A leucine on the face of a helix is the most distinctive residue of this site on D,D-heptose 1,7-bisphosphate phosphatase from Legionellales. Other nonpolar side chains lie beside it, with acidic residues toward one end of the helix and a strand alongside. The starting design, a 78-residue minibinder, meets this surface with two helices and the loop between them.

Target sequence: MTQLILLDRDGIINQDSLHYIKCVDEFILIPDSVEAIARLSKAGYAIGVATNQSGVSRGLYTEDELAAIHLKMILAVQSAGGKIDAIEYCIHLPSEHCCCRKPNPGMLLALAKRFNCSLENVPFIGDRVSDIEAAYAAGASPVMVLSSMTDLIGLNAYPEVPVYNSLAEYVDQFLSQS

Starting design: QESRARRLAEAVDLALEYAGRAASGRRNWRTMAELLTEALEEAERLRRETDDPEDRERLERAIRALREFLDRLERERQ

Folding the sequences together gives this model.
């Protein structure tokens, strides 16, 4: 049985930005998160990433630029001893009402299909309320990591969702229970 | 436990999957080539250090895929 953990990208793996992350130079990995992913990989977990990237449809960067960003992410995590196993991204604007953009579950469901497993008891770690909502819609277990982008007021609607200050803090607790 | 060889080979497979999805963008060519060249050098180094036959074969496949992709990027350069 595949052990799977799902991650948001921005605010979890890399530093987030109010102004979109448009190229490799703007994509700054969080060192403690990269190390945490390596610990999960070493423990036998497959890692899937689900990320909203509407900046592409806004014309702020291209899918070519996004591919280069994801190459940097994949290779940096590998160099640290971890592995990203799959990435799903959605380029749609909220106004397009697609099935994939979080809070809709489409990217998480695509990852479930790729790993051929149920999302029951699979954590999805994100920093936005829309990540919680996507997790519930997909049947996954939401986990909140606080960032400068977290809507703290909106989070009050979800008091049952565990909250951590970093991916590394979550992984410390998660692996101690295993 | 995954070996270093298997992890690198699988990271290369995923990296090339995403590199292959991109439309050929002149702006991104050098960045992609630099990242993939670093991966190729690491795969070649690790192959020299690897005794397990299955891991050696994984690394050989990754090396071939990287070389093919880098050759294609060079041919498409404008």
């Amino acid at each position: 049985m595949t052990q799977l953990i799902l991650l948001d990208r921005d605010g979890i793996i890399n530093q987030d930005s109010l102004h979109y992350i448009k190229c490799v130079d703007e994509f700054i990995l969080i060192p403690d998160s990269v190390e945490a992913i390596a610990r999960l990989s070493k423990a036998g977990y497959a890692i899937g990433v689900a990320t909203n990237q509407s900046g592409v449809s806004r014309g702020l960067y291209t899918e070519d630029e996004l591919a280069a960003i994801h190459l940097k992410m994949i290779l940096a995590v590998q160099s640290a001893g971890g592995k990203i196993d799959a990435i799903e991204y959605c380029i749609h604007l909220p106004s397009e009402h697609c099935c994939c953009r979080k809070p809709n579950p489409g990217m998480l469901l695509a990852l479930a299909k790729r790993f051929n497993c149920s999302l029951e008891n699979v954590p999805f770690i994100g920093d936005r309320v829309s990540d919680i909502e996507a997790a519930y819609a997909a049947g996954a277990s939401p986990v909140m990591v606080l960032s400068s982008m977290t809507d703290l007021i909106g989070l009050n609607a979800y008091p049952e969702v565990p909250v951590y200050n970093s991916l590394a803090e979550y992984v410390d607790q998660f692996l101690s229970q295993s | 436990q995954e070996s270093r060889a298997r992890r690198l080979a699988e990271a290369v497979d995923l990296a090339l999957e995403y590199a292959g999805r991109a439309a050929s963008g002149r702006r991104n060519w050098r960045t992609m080539a630099e990242l993939l060249t670093e991966a190729l050098e690491e795969a070649e180094r690790l192959r020299r250090e690897t005794d397990d036959p299955e891991d050696r074969e994984r690394l050989e496949r990754a090396i071939r895929a990287l070389r093919e992709f880098l050759d294609r990027l060079e041919r498409e350069r404008q």

All structures and shifts in binding described here are computed, and none has been checked by measurement. Each mutant is made from the working design, the best so far, and compared with it.

## Mutant 1: A23->P

A23->P appears favorable to predicted binding. In the binder's loop, A23 makes a backbone hydrogen bond to target D64, whereas proline only grazes target E63 and D64. Elsewhere, binder A15 reaches target I74, and binder Y18 gains a hydrogen bond to target R114. Proline restricts the backbone and may set the loop in a shape that seats the first helix better. The change joins the working design.

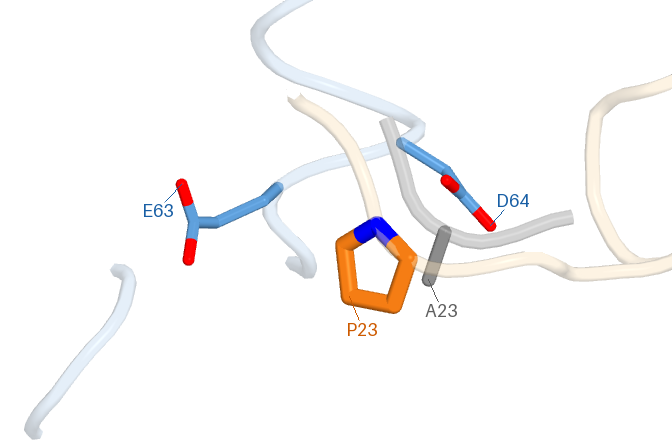
A23->P near target E63 and D64, with the old side chain in gray, the new one in orange and target residues in blue. These views use one predicted model apiece and draw its polar contacts as dashes; some don't hold up in repeat predictions, and the text doesn't count them.

## Mutant 2: L35->A

Predicted binding with L35->A worsens sharply. This position on the binder's second helix touches target L71, the central leucine, with either residue, but binder L14 loses its contact with target A86. A methyl group probably leaves unfilled much of the space that leucine occupies. L35 stays.

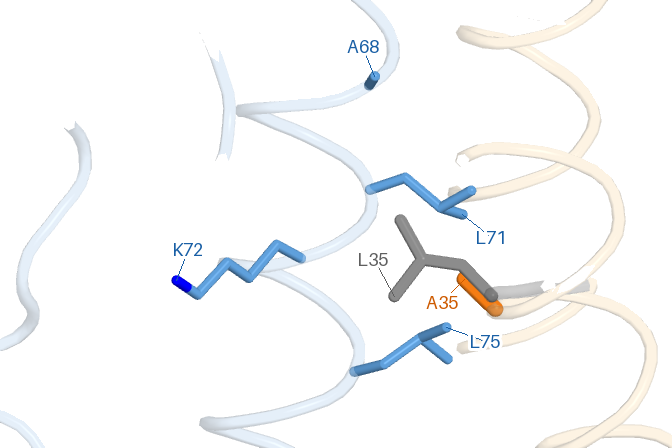
L35->A beside target A68, L71, K72 and L75.

## Mutant 3: L14->N

Where L14->N is made, computed affinity falls steeply. From the binder's first helix, L14 nestles among target I74, I84, D85 and A86; with asparagine, no reliable bound arrangement emerges. The amide is close to leucine in size, but likely gives up water without finding hydrogen-bond partners here. The change is rejected.

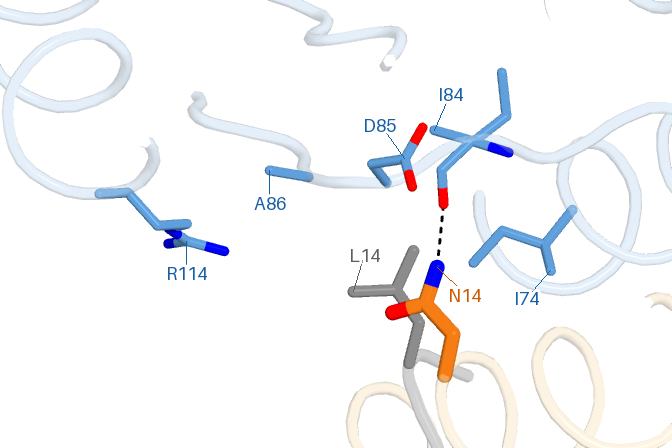
L14->N among target I74, I84, D85, A86 and R114.

## Mutant 4: R21->A/L35->M

Against the working design, the computed outcome of R21->A/L35->M is flat. Alanine takes away a positive charge near target R114 and makes no lasting contact. Methionine lies against target L71, as leucine does, and also reaches K72. The effects could offset each other, but the contrast with L35->A suggests that position 35 needs nonpolar bulk of some kind. Neither change is kept.

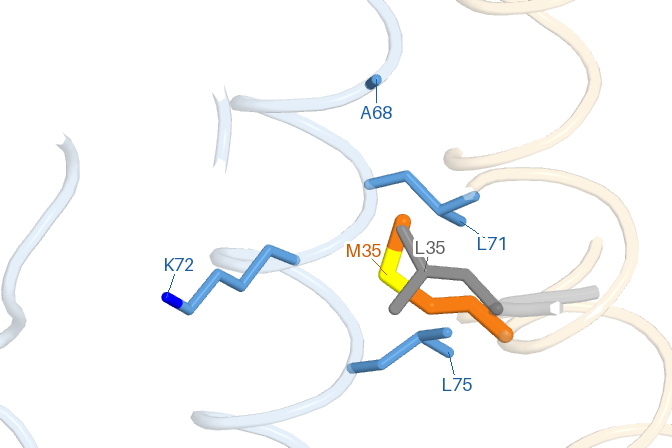
L35->M beside target A68, L71, K72 and L75.

## Mutant 5: E42->Q

For E42->Q, predicted binding is steady. Acid and amide alike only brush target Q78 and S79 from the second helix, so the charge seems to matter little. Binder Y18 gains a contact with target Y89 without evident benefit, and E42 remains.

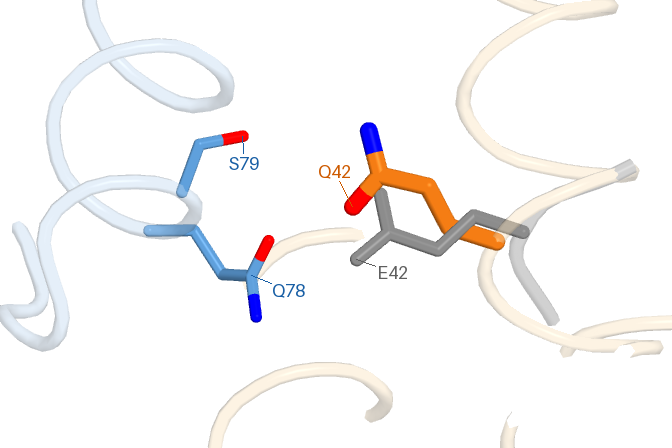
E42->Q near target Q78 and S79.

## Mutant 6: R21->F/M32->F

With R21->F/M32->F, modelled binding deteriorates badly. F21 removes the charge near target R114 but merely skims E63. On the second helix, F32 keeps methionine's contacts with target A68 and L71 and adds A67, while binder N28 loses its packing against target D64. A rigid ring may fit poorly where a flexible chain adapts, though either phenylalanine could be responsible. Both are dropped.

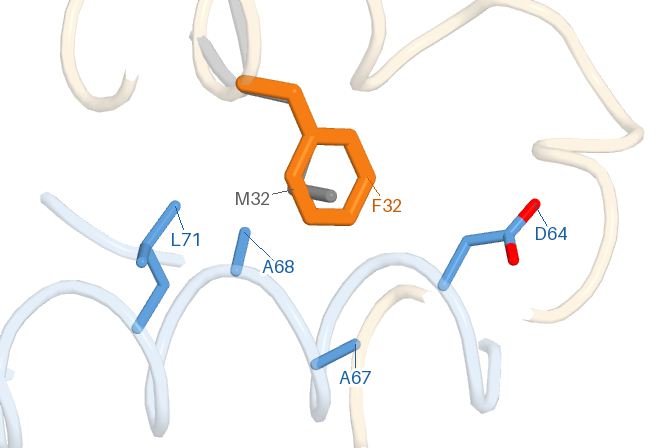
M32->F beside target D64, A67, A68 and L71.

## Mutant 7: A11->I/A39->K

A11->I/A39->K seems strongly unfavorable to predicted binding. Binder A11 rests against target Q78, and binder A39 against target L75; the mutant cannot be placed on the target with confidence. Branched isoleucine may crowd a close approach between helices, or lysine may bring charge to a nonpolar patch. The pair does not distinguish these explanations, and both alanines stay.

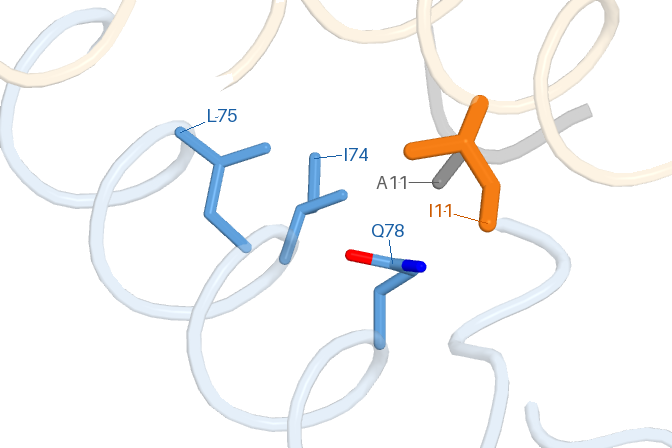
A11->I facing target I74, L75 and Q78.

## Mutant 8: N28->M

Computed binding with N28->M worsens. In the binder's loop, N28 touches target D64 and hydrogen-bonds to its backbone. Methionine touches D64 and E65 without that bond, and binder M32 loses target A68. A nonpolar chain may be a poor match for this acidic, polar edge. N28 is retained.

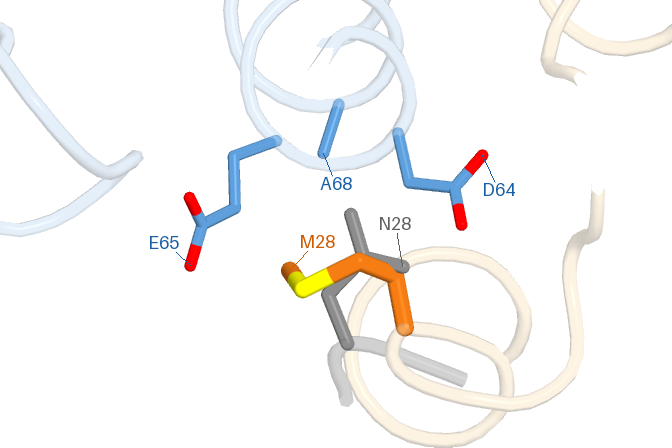
N28->M near target D64, E65 and A68.

## Mutant 9: E2->M/N28->E

Where E2->M/N28->E is made, predicted affinity is preserved. Near the binder's N-terminus, M2 replaces a salt bridge to target K83 with packing, and binder E10 also settles against that lysine. E28 touches target D64, E65 and A68, despite sharing the charge of E65. It too lacks asparagine's hydrogen bond, so that bond may be dispensable, unless M2 compensates. The working design is unchanged.

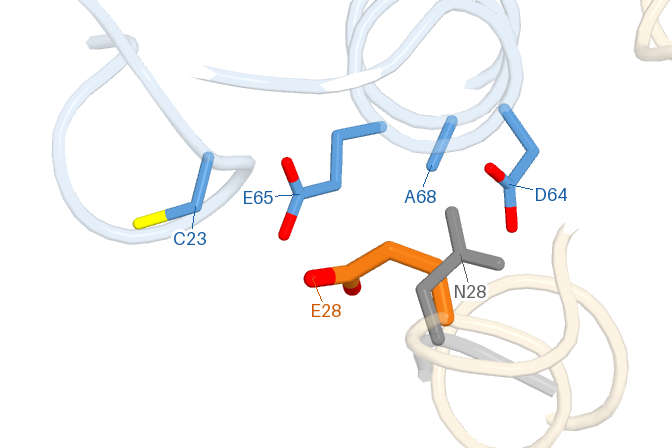
N28->E near target C23, D64, E65 and A68.

## Mutant 10: L14->R

The computed outcome of L14->R is strongly negative for binding. Leucine's fit among target I74, I84, D85 and A86 gives way to a complex with no dependable geometry. Although D85 offers an opposite charge, arginine fails as asparagine does, suggesting that this recess calls for a nonpolar side chain. L14 stays.

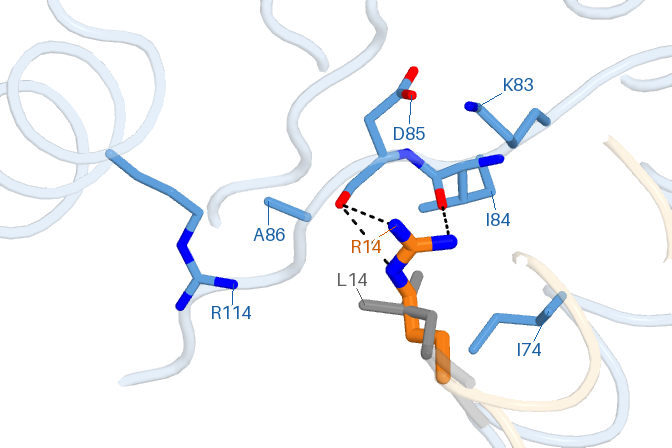
L14->R among target I74, K83, I84, D85, A86 and R114.

## Mutant 11: A15->M

For A15->M, predicted binding is higher. From the first helix, alanine touches target L71 and I74; methionine keeps both and extends to L75. Binder A19, L35 and E38 gain contacts with target L71, A68 and L75, respectively, while binder A39 loses L75 and binder Y18 loses its bond to target R114. The longer, flexible chain plausibly covers more of the hydrophobic patch. M15 is carried forward.

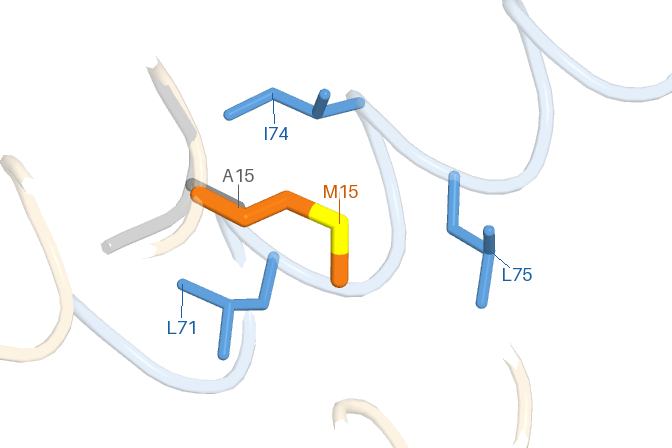
A15->M against target L71, I74 and L75.

## Mutant 12: E2->I/Y18->Q

With E2->I/Y18->Q, modelled binding improves. I2 lies along target K83 in place of the salt bridge. On the first helix, Y18 contacts target I87 and Y89 and hydrogen-bonds to the I87 backbone; Q18 still touches I87 but bonds to target H70.

Binder L14 now reaches target I87, and binder E10 packs against target K83 while nearing the like charge of D85. Binder A19 loses target L71. The slimmer glutamine may let the helix settle toward the strand, but neither change is tested alone. Both enter the working design.

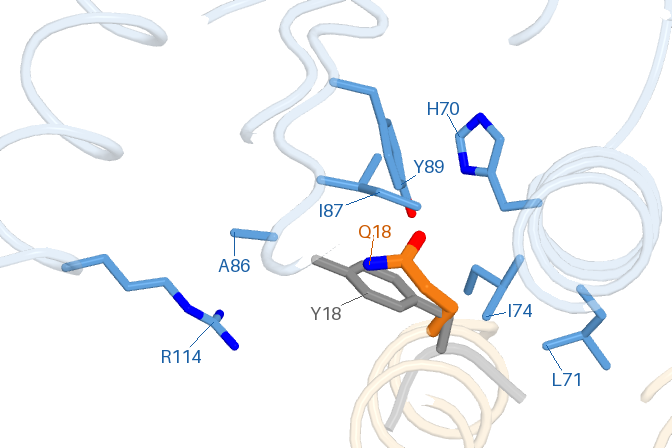
Y18->Q among target H70, L71, I74, A86, I87, Y89 and R114.

## Mutant 13: A22->R

A22->R appears highly unfavorable to predicted binding. At the start of the binder's loop, A22 sits against target D64, and with arginine the binder's placement becomes uncertain. Nearby acids might seem to invite a positive charge, but there is probably too little room for so long a chain. A22 is retained.

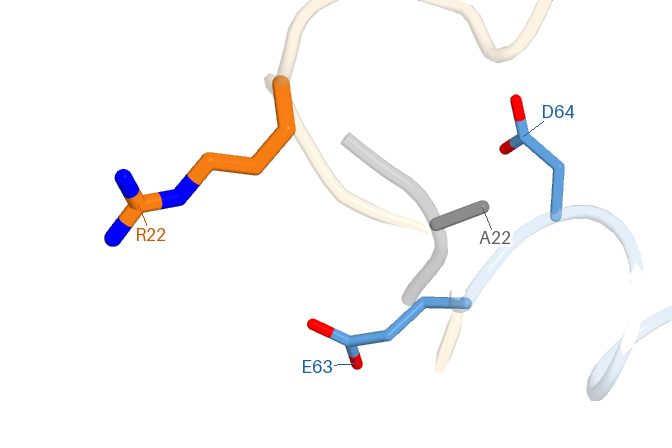
A22->R near target E63 and D64, with the mutant overlaid on the earlier design's pose.

## Mutant 14: R27->S/R45->A

Predicted binding with R27->S/R45->A holds. In the loop, R27 makes a backbone hydrogen bond to target D64, while serine only skirts D64 and E65. Position 45, on the second helix, has no persistent target contact with either residue. Neither arginine appears essential, but with nothing gained, both stay.

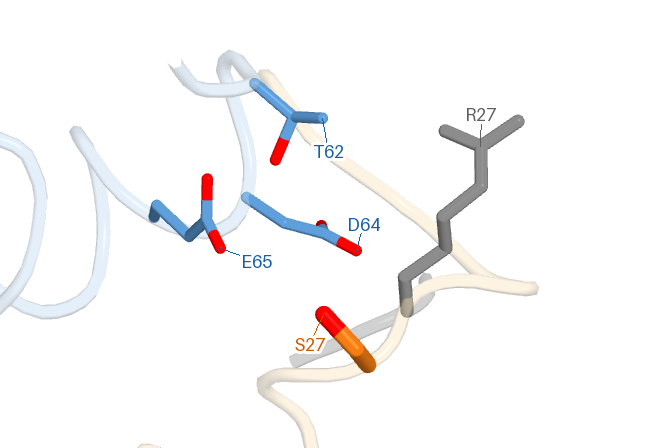
R27->S near target T62, D64 and E65.

## Mutant 15: E42->Q

Where E42->Q is made in the present working design, computed affinity is again preserved. Glutamate now has no stable contact, and glutamine lightly touches target L75, Q78 and S79. The position still seems peripheral, and the change is not adopted.

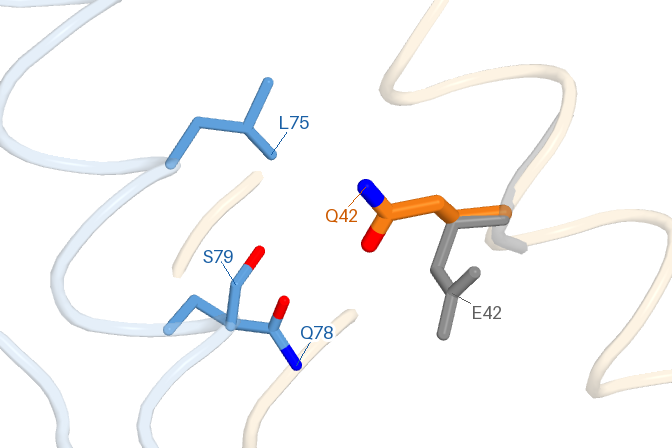
E42->Q near target L75, Q78 and S79.

## Mutant 16: R27->S

The computed outcome of R27->S alone is flat. Serine gives up the hydrogen bond to target D64 and scarcely reaches it, but binder N28 gains a bond to the D64 backbone. One loop contact may substitute for another. R27 remains.

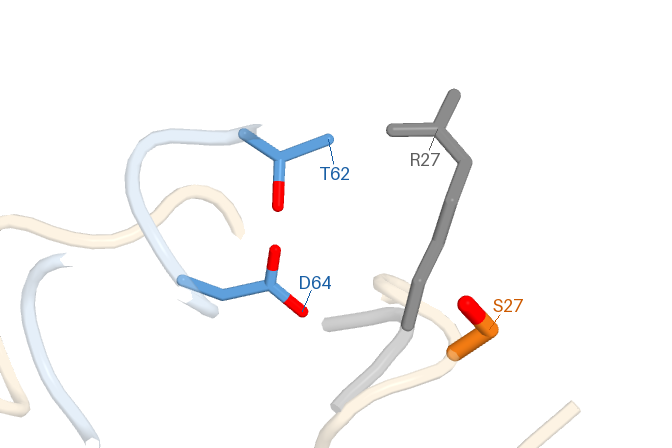
R27->S near target T62 and D64.

## Mutant 17: L16->I

For L16->I, predicted binding is steady. Neither side chain holds a contact with the target from this position on the first helix. Binder Q18 loses its hydrogen bond to target H70, which suggests that this bond alone counts for little. L16 is kept.

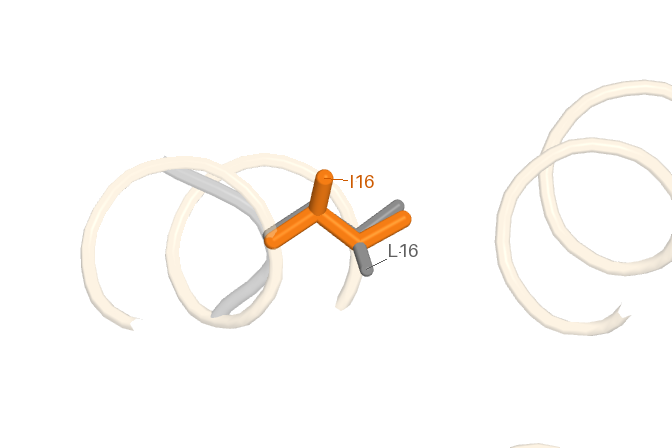
L16->I, with no target residue close enough to be drawn.

## What the target wants

The best design is mutant 12, which carries E2->I/A15->M/Y18->Q/A23->P. Its modelled interface is confident, and it is predicted to bind far better than the starting design.

Final design: QISRARRLAEAVDLMLEQAGRAPSGRRNWRTMAELLTEALEEAERLRRETDDPEDRERLERAIRALREFLDRLERERQ

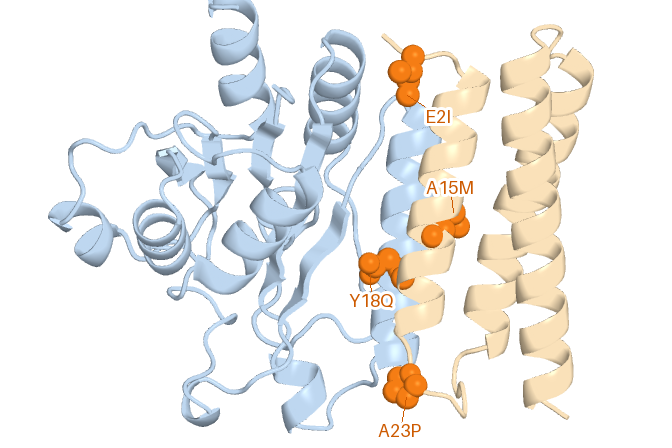
The whole final complex, with the target in pale blue, the binder in pale orange and side chains that differ from the start as orange spheres.

The predictions favor a nonpolar core, with binder M15, M32, L35 and L36 gathered around target L71, and binder L14 set among target I74, I84, A86 and I87. Position 15 benefits from methionine's reach, and position 35 appears to need the bulk of leucine or methionine. At the margins, they favor proline at binder position 23 and, as a pair, isoleucine at 2 beside target K83 and glutamine at 18 beside target H70 and I87. Binder positions 16, 27, 42 and 45 tolerate the changes tried.

The predictions argue against polar or charged residues at binder position 14, alanine at 35, methionine at 28 and arginine in place of the small A22. They also disfavor R21->F/M32->F and A11->I/A39->K, though only as pairs. Overall, they favor covering the hydrophobic patch while leaving side chains small where the two proteins approach closely.